Researcher: A phenylalanine sits beside an arginine in a loop of our target, a DinB superfamily protein from Pedobacter africanus. That loop and nearby helices form the site for a 65-residue minibinder.

The target sequence is: MKAENQALITTLLSITEKSISEAVYLKTLSSEQLNFKNHHHQWNALQCLEHLNLYGDFYLPKIEAQILTQKPVSGKLSFKAGMLGNYFANMIQVKGNKVKKYKAMKHMTAQGGLLDTLTIERFLKQQELLKALLKQCLYIDLNKSKVETALSRFIKLNMGDTLRFMVYHTERHMLQALNMVN

The starting binder is: SEEIEEGVEEAEDSLKELAEKREEYVENAKDEFGEEAGEKMRKYLKLIPFILQLILKILKLKQNQ

Predicted starting complex, target first:
């Protein structure tokens, strides 16, 4: 996969803005709706968002740090997906309404007690930060910077693939959350 | 030199961590992306020790010069 930075970032911003609108909608729902699940093995909507919050806690500081290591570049920049990064992006990107999830990593799973709308507010805060970081990414080389993944410190992706993963992963779990409340 | 000694220690620490956490990393990929991704992670993690052992061999040869 190859793209101009502007085309890639515009697409990722559009998806992020949709995720923000969906989370704003979730904030209007009752605690009962947000905590509903069909089976005890499933995540309710708040658990989906808390899972996303834990990913944001991991990735957002790393993304910000990598942006700070580069000087902004004027002119036309292009991105080429890495082989592994493109594999992960294709695996997590939503196709239709089908979302299958067995189990998240333990430290990326919501722990303990009841969640409330503060979970949604924290998600929205993270998404606003992500929007700001995406806009800065128009001016950096997305083929550089190896960002550690939450899977393993031995698995690193370039900046562009990291951003694709973050946005597509968020889109996937937002669909999961919306499906649980509808 | 000090740089070579640091490189040797870092490679040895990475081999120890990988041996201790290999199944955790495979399970992370399986949990997040399914069985196919878990198997791909397993194959990738089998290659890392060979690369690190090669790096260690090279660093130790430089240390003896």
């Amino acid at each position: 996969m190859k793209a101009e930075n502007q085309a890639l970032i515009t697409t990722l911003l559009s998806i992020t803005e949709k995720s923000i609108s969906e989370a704003v909608y979730l904030k209007t729902l009752s605690s009962e709706q947000l905590n509903f699940k069909n089976h005890h093995h499933q995540w309710n909507a708040l658990q989906c968002l808390e899972h996303l919050n834990l990913y944001g806690d991991f990735y957002l500081p790393k993304i910000e740090a990598q942006i700070l290591t580069q000087k902004p570049v004027s002119g036309k920049l292009s991105f080429k997906a890495g082989m592994l990064g493109n594999y992960f992006a294709n695996m997590i990107q939503v196709k239709g309404n089908k979302v299958k999830k067995y189990k998240a990593m333990k430290h990326m799973t919501a722990q303990g007690g009841l969640l409330d709308t503060l979970t949604i507010e924290r998600f929205l805060k993270q998404q606003e930060l992500l929007k700001a970081l995406l806009k800065q990414c128009l001016y950096i080389d997305l083929n550089k910077s190896k960002v550690e993944t939450a899977l393993s410190r031995f698995i690193k992706l370039n900046m562009g693939d990291t951003l694709r993963f973050m946005v597509y992963h968020t889109e996937r779990h937002m669909l999961q959350a919306l499906n649980m409340v509808n | 030199s000090e740089e070579i000694e640091e490189g040797v220690e870092e490679a040895e620490d990475s081999l120890k961590e990988l041996a201790e956490k290999r199944e955790e990393y495979v399970e992370n990929a399986k949990d997040e992306f399914g069985e196919e991704a878990g198997e791909k992670m397993r194959k990738y993690l089998k290659l890392i020790p060979f690369i690190l052992q090669l790096i260690l061999k090279i660093l130790k040869l430089k240390q003896n010069q």

Modeller: That is the target's Phe154. Nothing here is measured in a lab; structures and outcomes alike are computed. Each mutant alters the best binder so far, which is the reference.

Researcher: Rate F33L: does it help, hurt or make no difference?

Modeller: It is predicted to help greatly, and becomes the reference. In the binder's first helix, Leu33 keeps the old ring's contacts with target Phe88, Ile92 and Phe165, trading Leu151 for Met91. Binder Glu32 gains hydrogen bonds to target His51 and His173, and the binder's Ala37 backbone gains one to target Tyr87. The smaller hydrophobic side chain probably lets its neighbours settle closer.

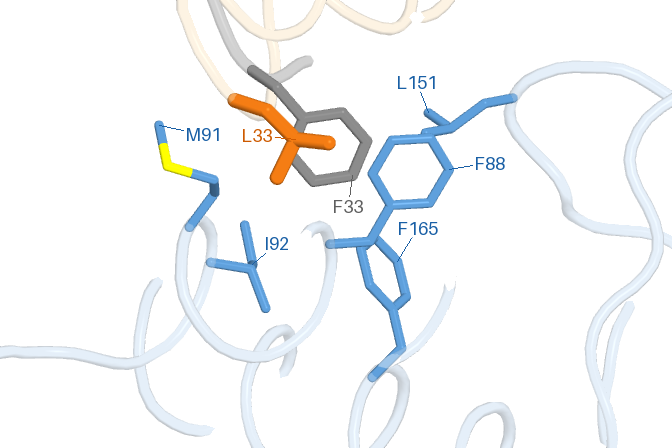
F33L beside target Phe88, Met91, Ile92, Leu151 and Phe165, with the old side chain gray, the new one orange and target residues blue. Throughout, dashed lines are the polar contacts of just the one model drawn; only those that persist from model to model count as bonds in the text.

Researcher: How would binding shift with N28T and E32F?

Modeller: It would probably weaken sharply, with no reliable placement of the binder. In the reference, Asn28 hydrogen-bonds to target His107 and the Leu151 backbone, and Glu32 to target His51, Tyr55, His169 and His173. Phenylalanine cannot make such bonds, though either mutation could be responsible.

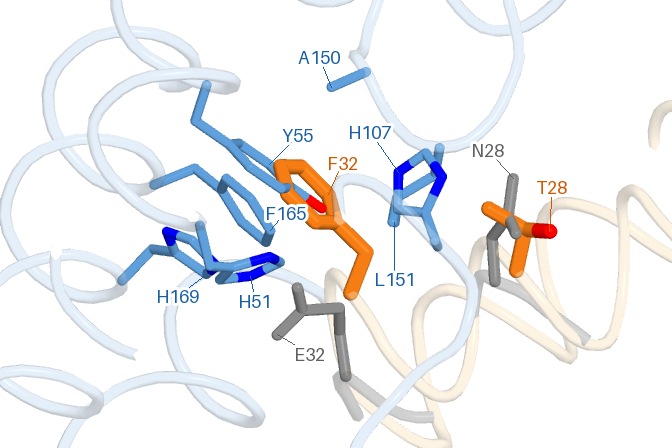
E32F and N28T laid onto the earlier pose, near target His51, Tyr55, His107 and His169.

Researcher: Does E32R weaken binding?

Modeller: Yes, severely in the prediction, and no trustworthy pose emerges. This isolates position 32. Arginine is longer, positive and a hydrogen-bond donor, so it probably cannot replace a carboxylate among the target's histidines.

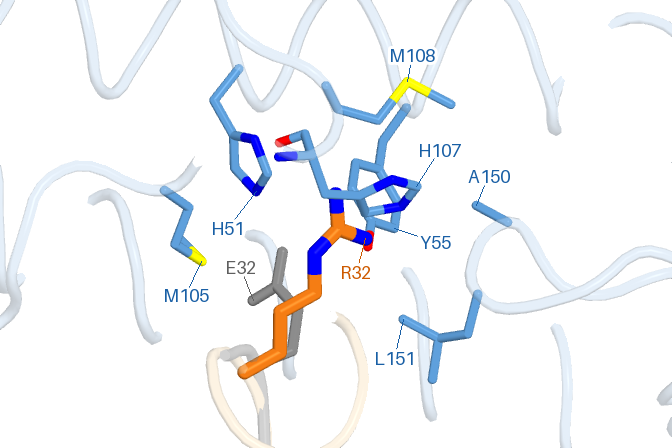
E32R laid onto the earlier pose, near target His51, Tyr55 and Met105.

Researcher: What do L18M and D31V do to binding?

Modeller: They are predicted to weaken it greatly. Met18 touches target Phe154 as leucine does, and Val31 adds target Lys103 and Ala104 to the aspartate's contact with Met105. These contacts don't explain the loss.

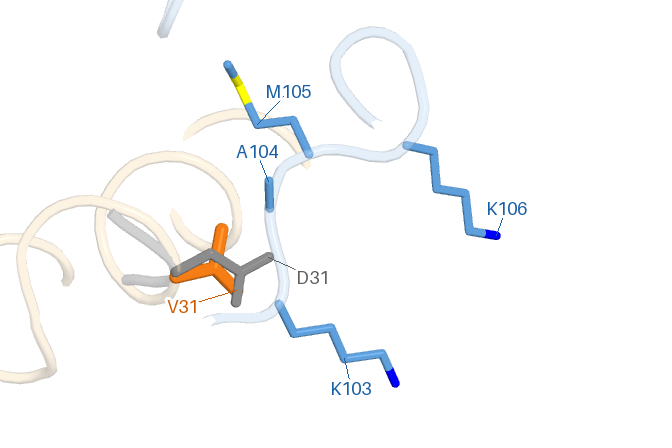
D31V beside target Lys103, Ala104 and Met105.

Researcher: How do you rate S14T, Y25L and N28L together?

Modeller: They are expected to hurt badly, leaving the pose uncertain. In the reference, Ser14 touches target Phe154, and Tyr25 lies against target Ser152 and Phe154. The mutant gives up that aromatic ring and Asn28's hydrogen-bonding group, but I can't apportion blame.

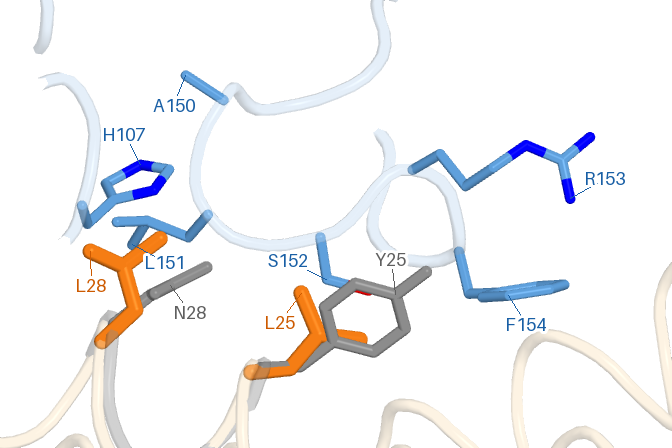
Y25L and N28L laid onto the earlier pose, near target His107, Leu151, Ser152 and Phe154.

Researcher: How would binding shift if the binder took on S14L, Y25S and E32L?

Modeller: It would likely be far weaker, with no dependable pose. Leucine cannot sustain Glu32's hydrogen bonds, and serine offers the target's Phe154 loop much less surface than Tyr25. Either could suffice, and Leu14's part is unknown.

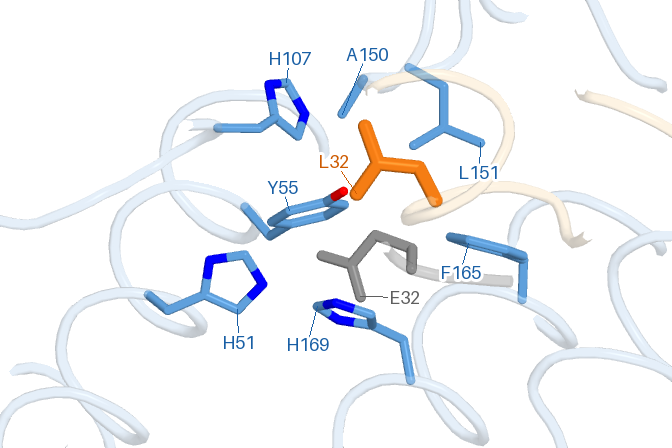
E32L laid onto the earlier pose, near target His51, Tyr55 and His169.

Researcher: Do L45F and I48R weaken binding?

Modeller: Yes, the predicted drop is large. In the second helix, Phe45 meets target Ser152 and Ile155, which leucine only grazes. But Arg48 nearly loses isoleucine's contact with target Phe154, and binder Asn28 parts from target His107. Putting a charge where a hydrophobic side chain meets the ring may be the cost.

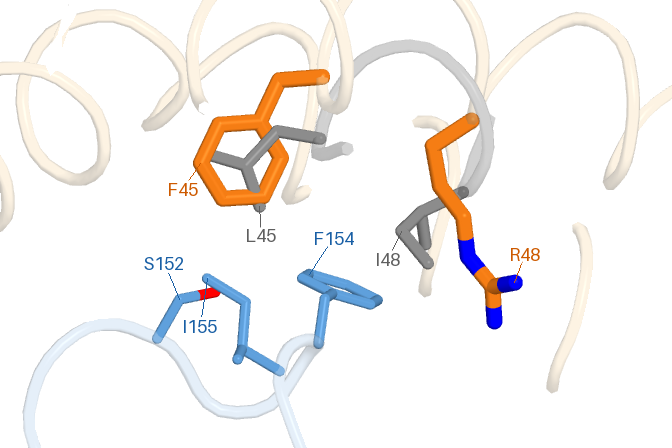
L45F and I48R beside target Ser152, Phe154 and Ile155.

Researcher: What is the effect of E17A with E32D?

Modeller: Modelled binding falls steeply, and the binder's placement is unreliable. Alanine cannot form Glu17's salt bridge with target Arg153. Aspartate keeps Glu32's charge but is one carbon shorter, and may not reach the histidines. The two effects can't be separated.

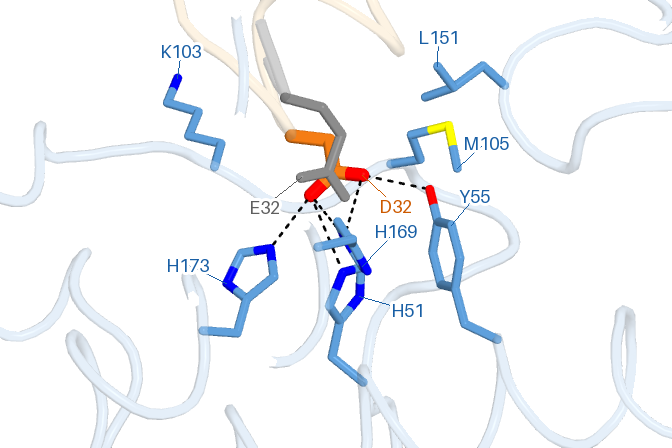
E32D with target His51, Tyr55, His169 and His173.

Researcher: Do Y25F and A37S help, hurt or change nothing?

Modeller: They are predicted to hurt greatly, and no pose is convincing. Position 25 loses a hydroxyl beside target Ser152 and Phe154, while position 37 gains one beside target Tyr87. Tyr25 shows no hydrogen bond to the target in the reference, so the contacts offer no clear cause.

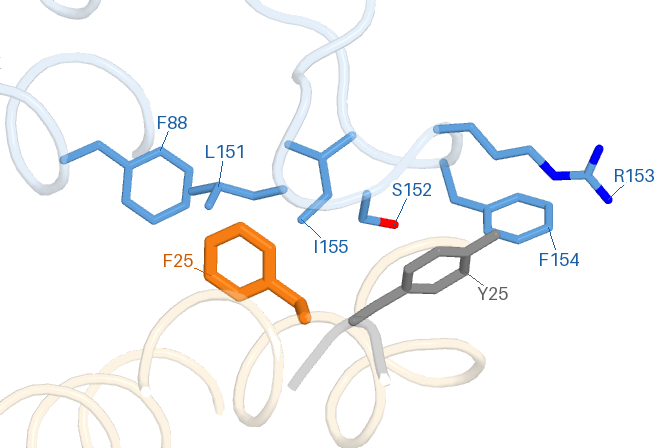
Y25F with target Ser152, Arg153 and Phe154.

Researcher: How would binding respond to S14D and K40V?

Modeller: It would probably strengthen, and this mutant becomes the reference. Asp14 keeps serine's contact with target Phe154 and joins binder Glu17 in pairing with target Arg153. Val40 stays against target Tyr87 but gives up lysine's contact with Leu84, and binder Ala37 loses its backbone hydrogen bond. The new salt bridge is a plausible cause, though it isn't isolated.

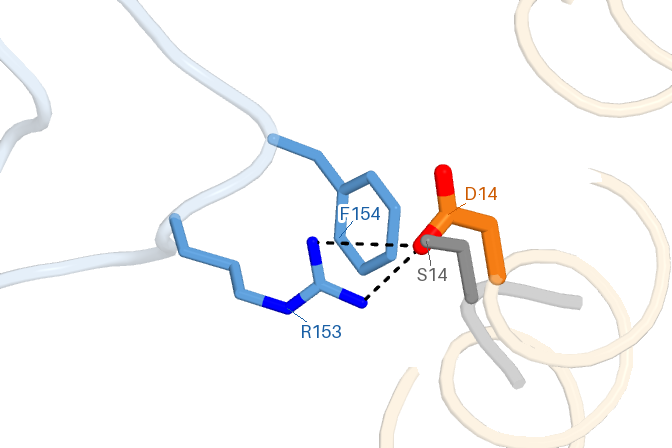
S14D beside target Arg153 and Phe154.

Researcher: Does A37I weaken binding?

Modeller: Yes, by a wide predicted margin. Alanine here only brushes target Tyr87, whereas isoleucine presses against Tyr87, Phe88 and Met91. Binder Met41 also loses target Ser152. I infer that bulk against this target helix disturbs the fit, despite the extra contact.

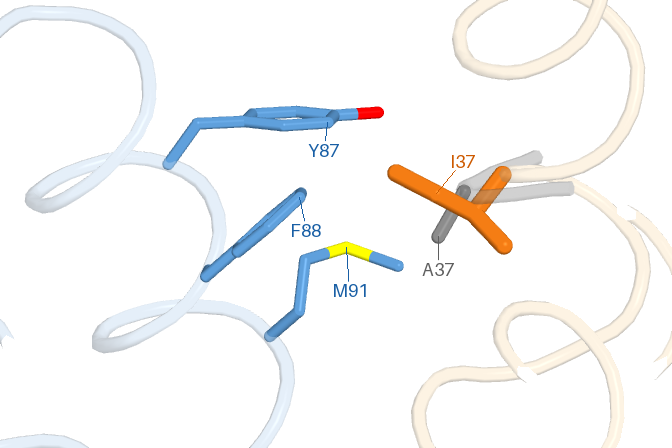
A37I beside target Tyr87, Phe88 and Met91.

Researcher: What do Y44Q and I51Q do?

Modeller: They strengthen predicted binding, and both enter the reference. Gln44 keeps tyrosine's contact with target Leu84 but drops Ile155, while binder Glu36 gains a hydrogen bond to target Tyr87. Binder position 51 has no steady contact before or after. Polar side chains may suit these positions, but neither mutation can claim the gain.

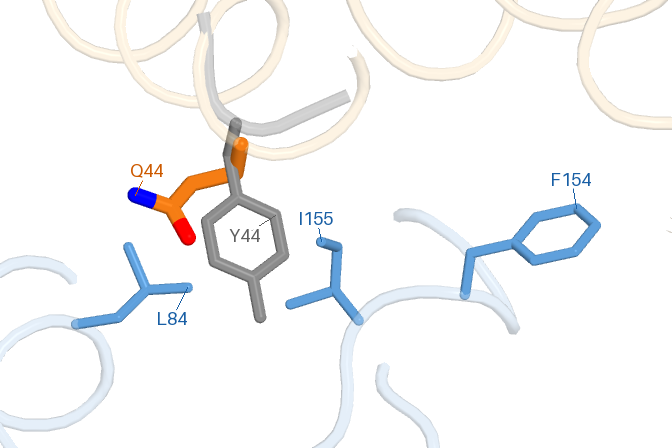
Y44Q beside target Leu84, Phe154 and Ile155.

Researcher: What is your rating for E9K, N28I and P49N?

Modeller: They are predicted to help, and all are carried forward. Ile28 still lies against target His107 and Leu151, without asparagine's hydrogen bonds. Positions 9 and 49 stay clear of the target, so the contacts don't explain the gain. Removing a proline might steady the second helix.

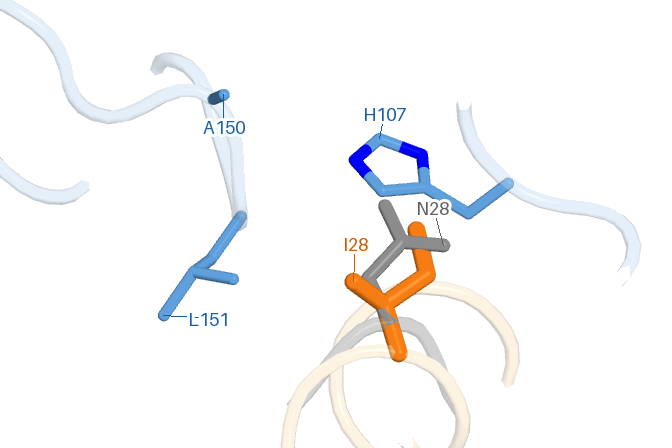
N28I beside target His107, Ala150 and Leu151.

Researcher: How would binding shift with E17W and D31Q?

Modeller: It would likely weaken greatly. Trp17 still touches target Arg153 and Phe154 but loses glutamate's salt bridge, while Gln31 keeps aspartate's contact with target Met105. Binder Tyr25 also slips off Phe154, and binder Ile28 and Glu32 off target Leu151. The missing charge pair is one possible cause.

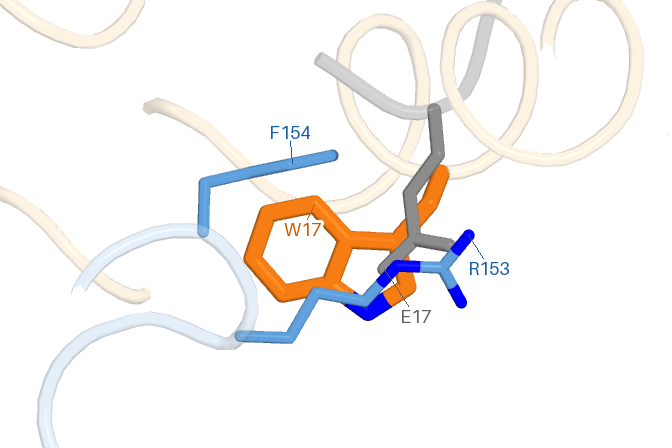
E17W beside target Arg153 and Phe154.

Researcher: Do E17K, K30F and V40N weaken binding?

Modeller: Yes, heavily by prediction, and the pose becomes doubtful. Lys17 puts a positive charge where glutamate pairs with target Arg153, so repulsion is plausible. Asn40 also replaces a hydrophobic neighbour of target Tyr87, and position 30 has no steady contact in the reference. Any of them could contribute.

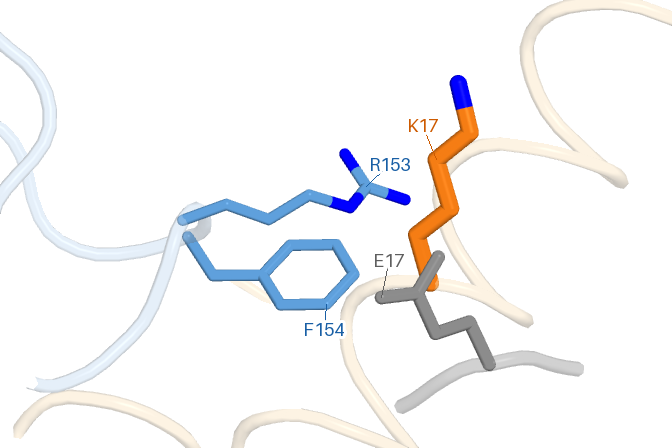
E17K laid onto the earlier pose, near target Arg153 and Phe154.

Researcher: What do I28N and Q63H do to binding?

Modeller: Nothing notable: predicted binding holds steady, and the reference stays. Asn28 restores the hydrogen bonds to target His107 and the Leu151 backbone, while position 63 remains away from the target. Those bonds seem dispensable, as isoleucine does about as well against the same residues.

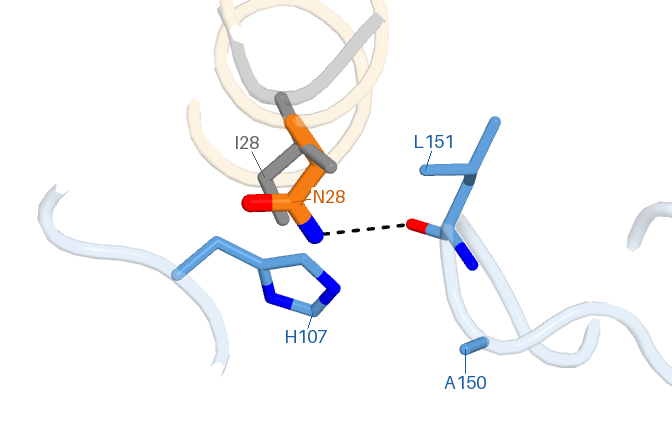
I28N beside target His107, Ala150 and Leu151.

Researcher: Rate A37L with I48P: better, worse or neutral?

Modeller: Far worse, in the prediction. Leu37 reaches target Phe88 as well as Tyr87, but alanine's backbone hydrogen bond to Tyr87, present in this reference, disappears, and binder Leu33 loses Phe88. Pro48 loses isoleucine's contact with target Phe154 and could bend the helix. The result fits crowding at 37, though the proline may share the blame.

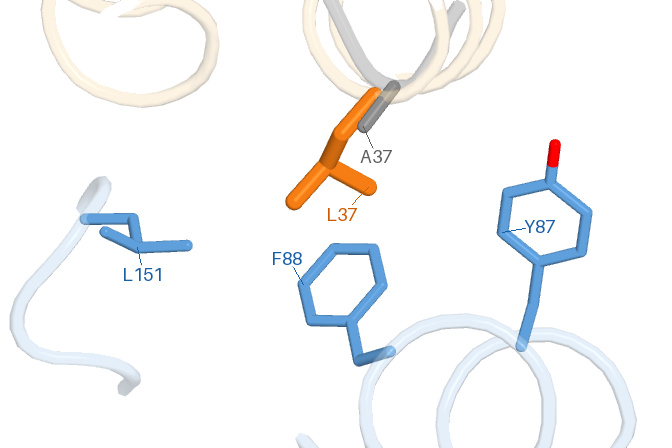
A37L beside target Tyr87, Phe88 and Leu151.

Researcher: Which design is best overall?

Modeller: The one combining E9K, S14D, N28I, F33L, K40V, Y44Q, P49N and I51Q. It has a confidently modelled interface and is predicted to bind far better than the start.

Its sequence is: SEEIEEGVKEAEDDLKELAEKREEYVEIAKDELGEEAGEVMRKQLKLINFQLQLILKILKLKQNQ

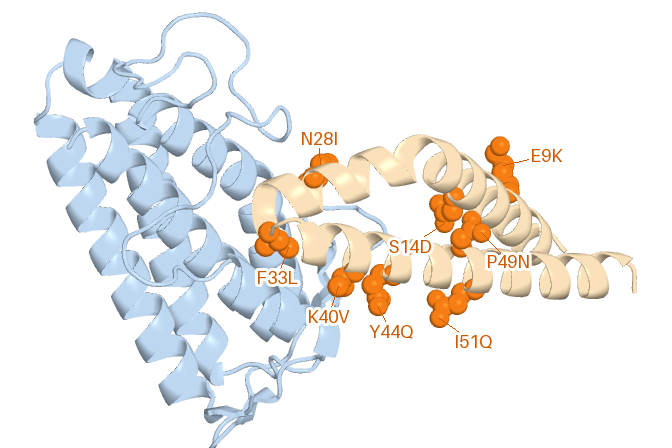
The whole final complex, with the target pale blue, the binder pale orange and side chains that differ from the start as orange spheres.

Researcher: What does this target want from a binder?

Modeller: The predictions favor glutamate at binder position 32, hydrogen-bonded to target His51, Tyr55, His169 and His173. Next to it, they favor leucine over phenylalanine at 33, against target Phe88, Met91, Ile92 and Phe165, and a small alanine at 37 beside target Tyr87.

At the target's loop, the favored design pairs its Asp14 and Glu17 with Arg153, and surrounds Phe154 with its Leu18, Tyr25 and Ile48. That evidence is softer, since those positions change only alongside others. Binder position 28 accepts either isoleucine or asparagine.

The predictions argue against replacing Glu32 or enlarging Ala37, and less directly against losing the acid at 17, altering Tyr25, or putting arginine or proline at 48. Extra contact alone is a poor guide, since several mutants touch more of the target and are predicted to bind far worse.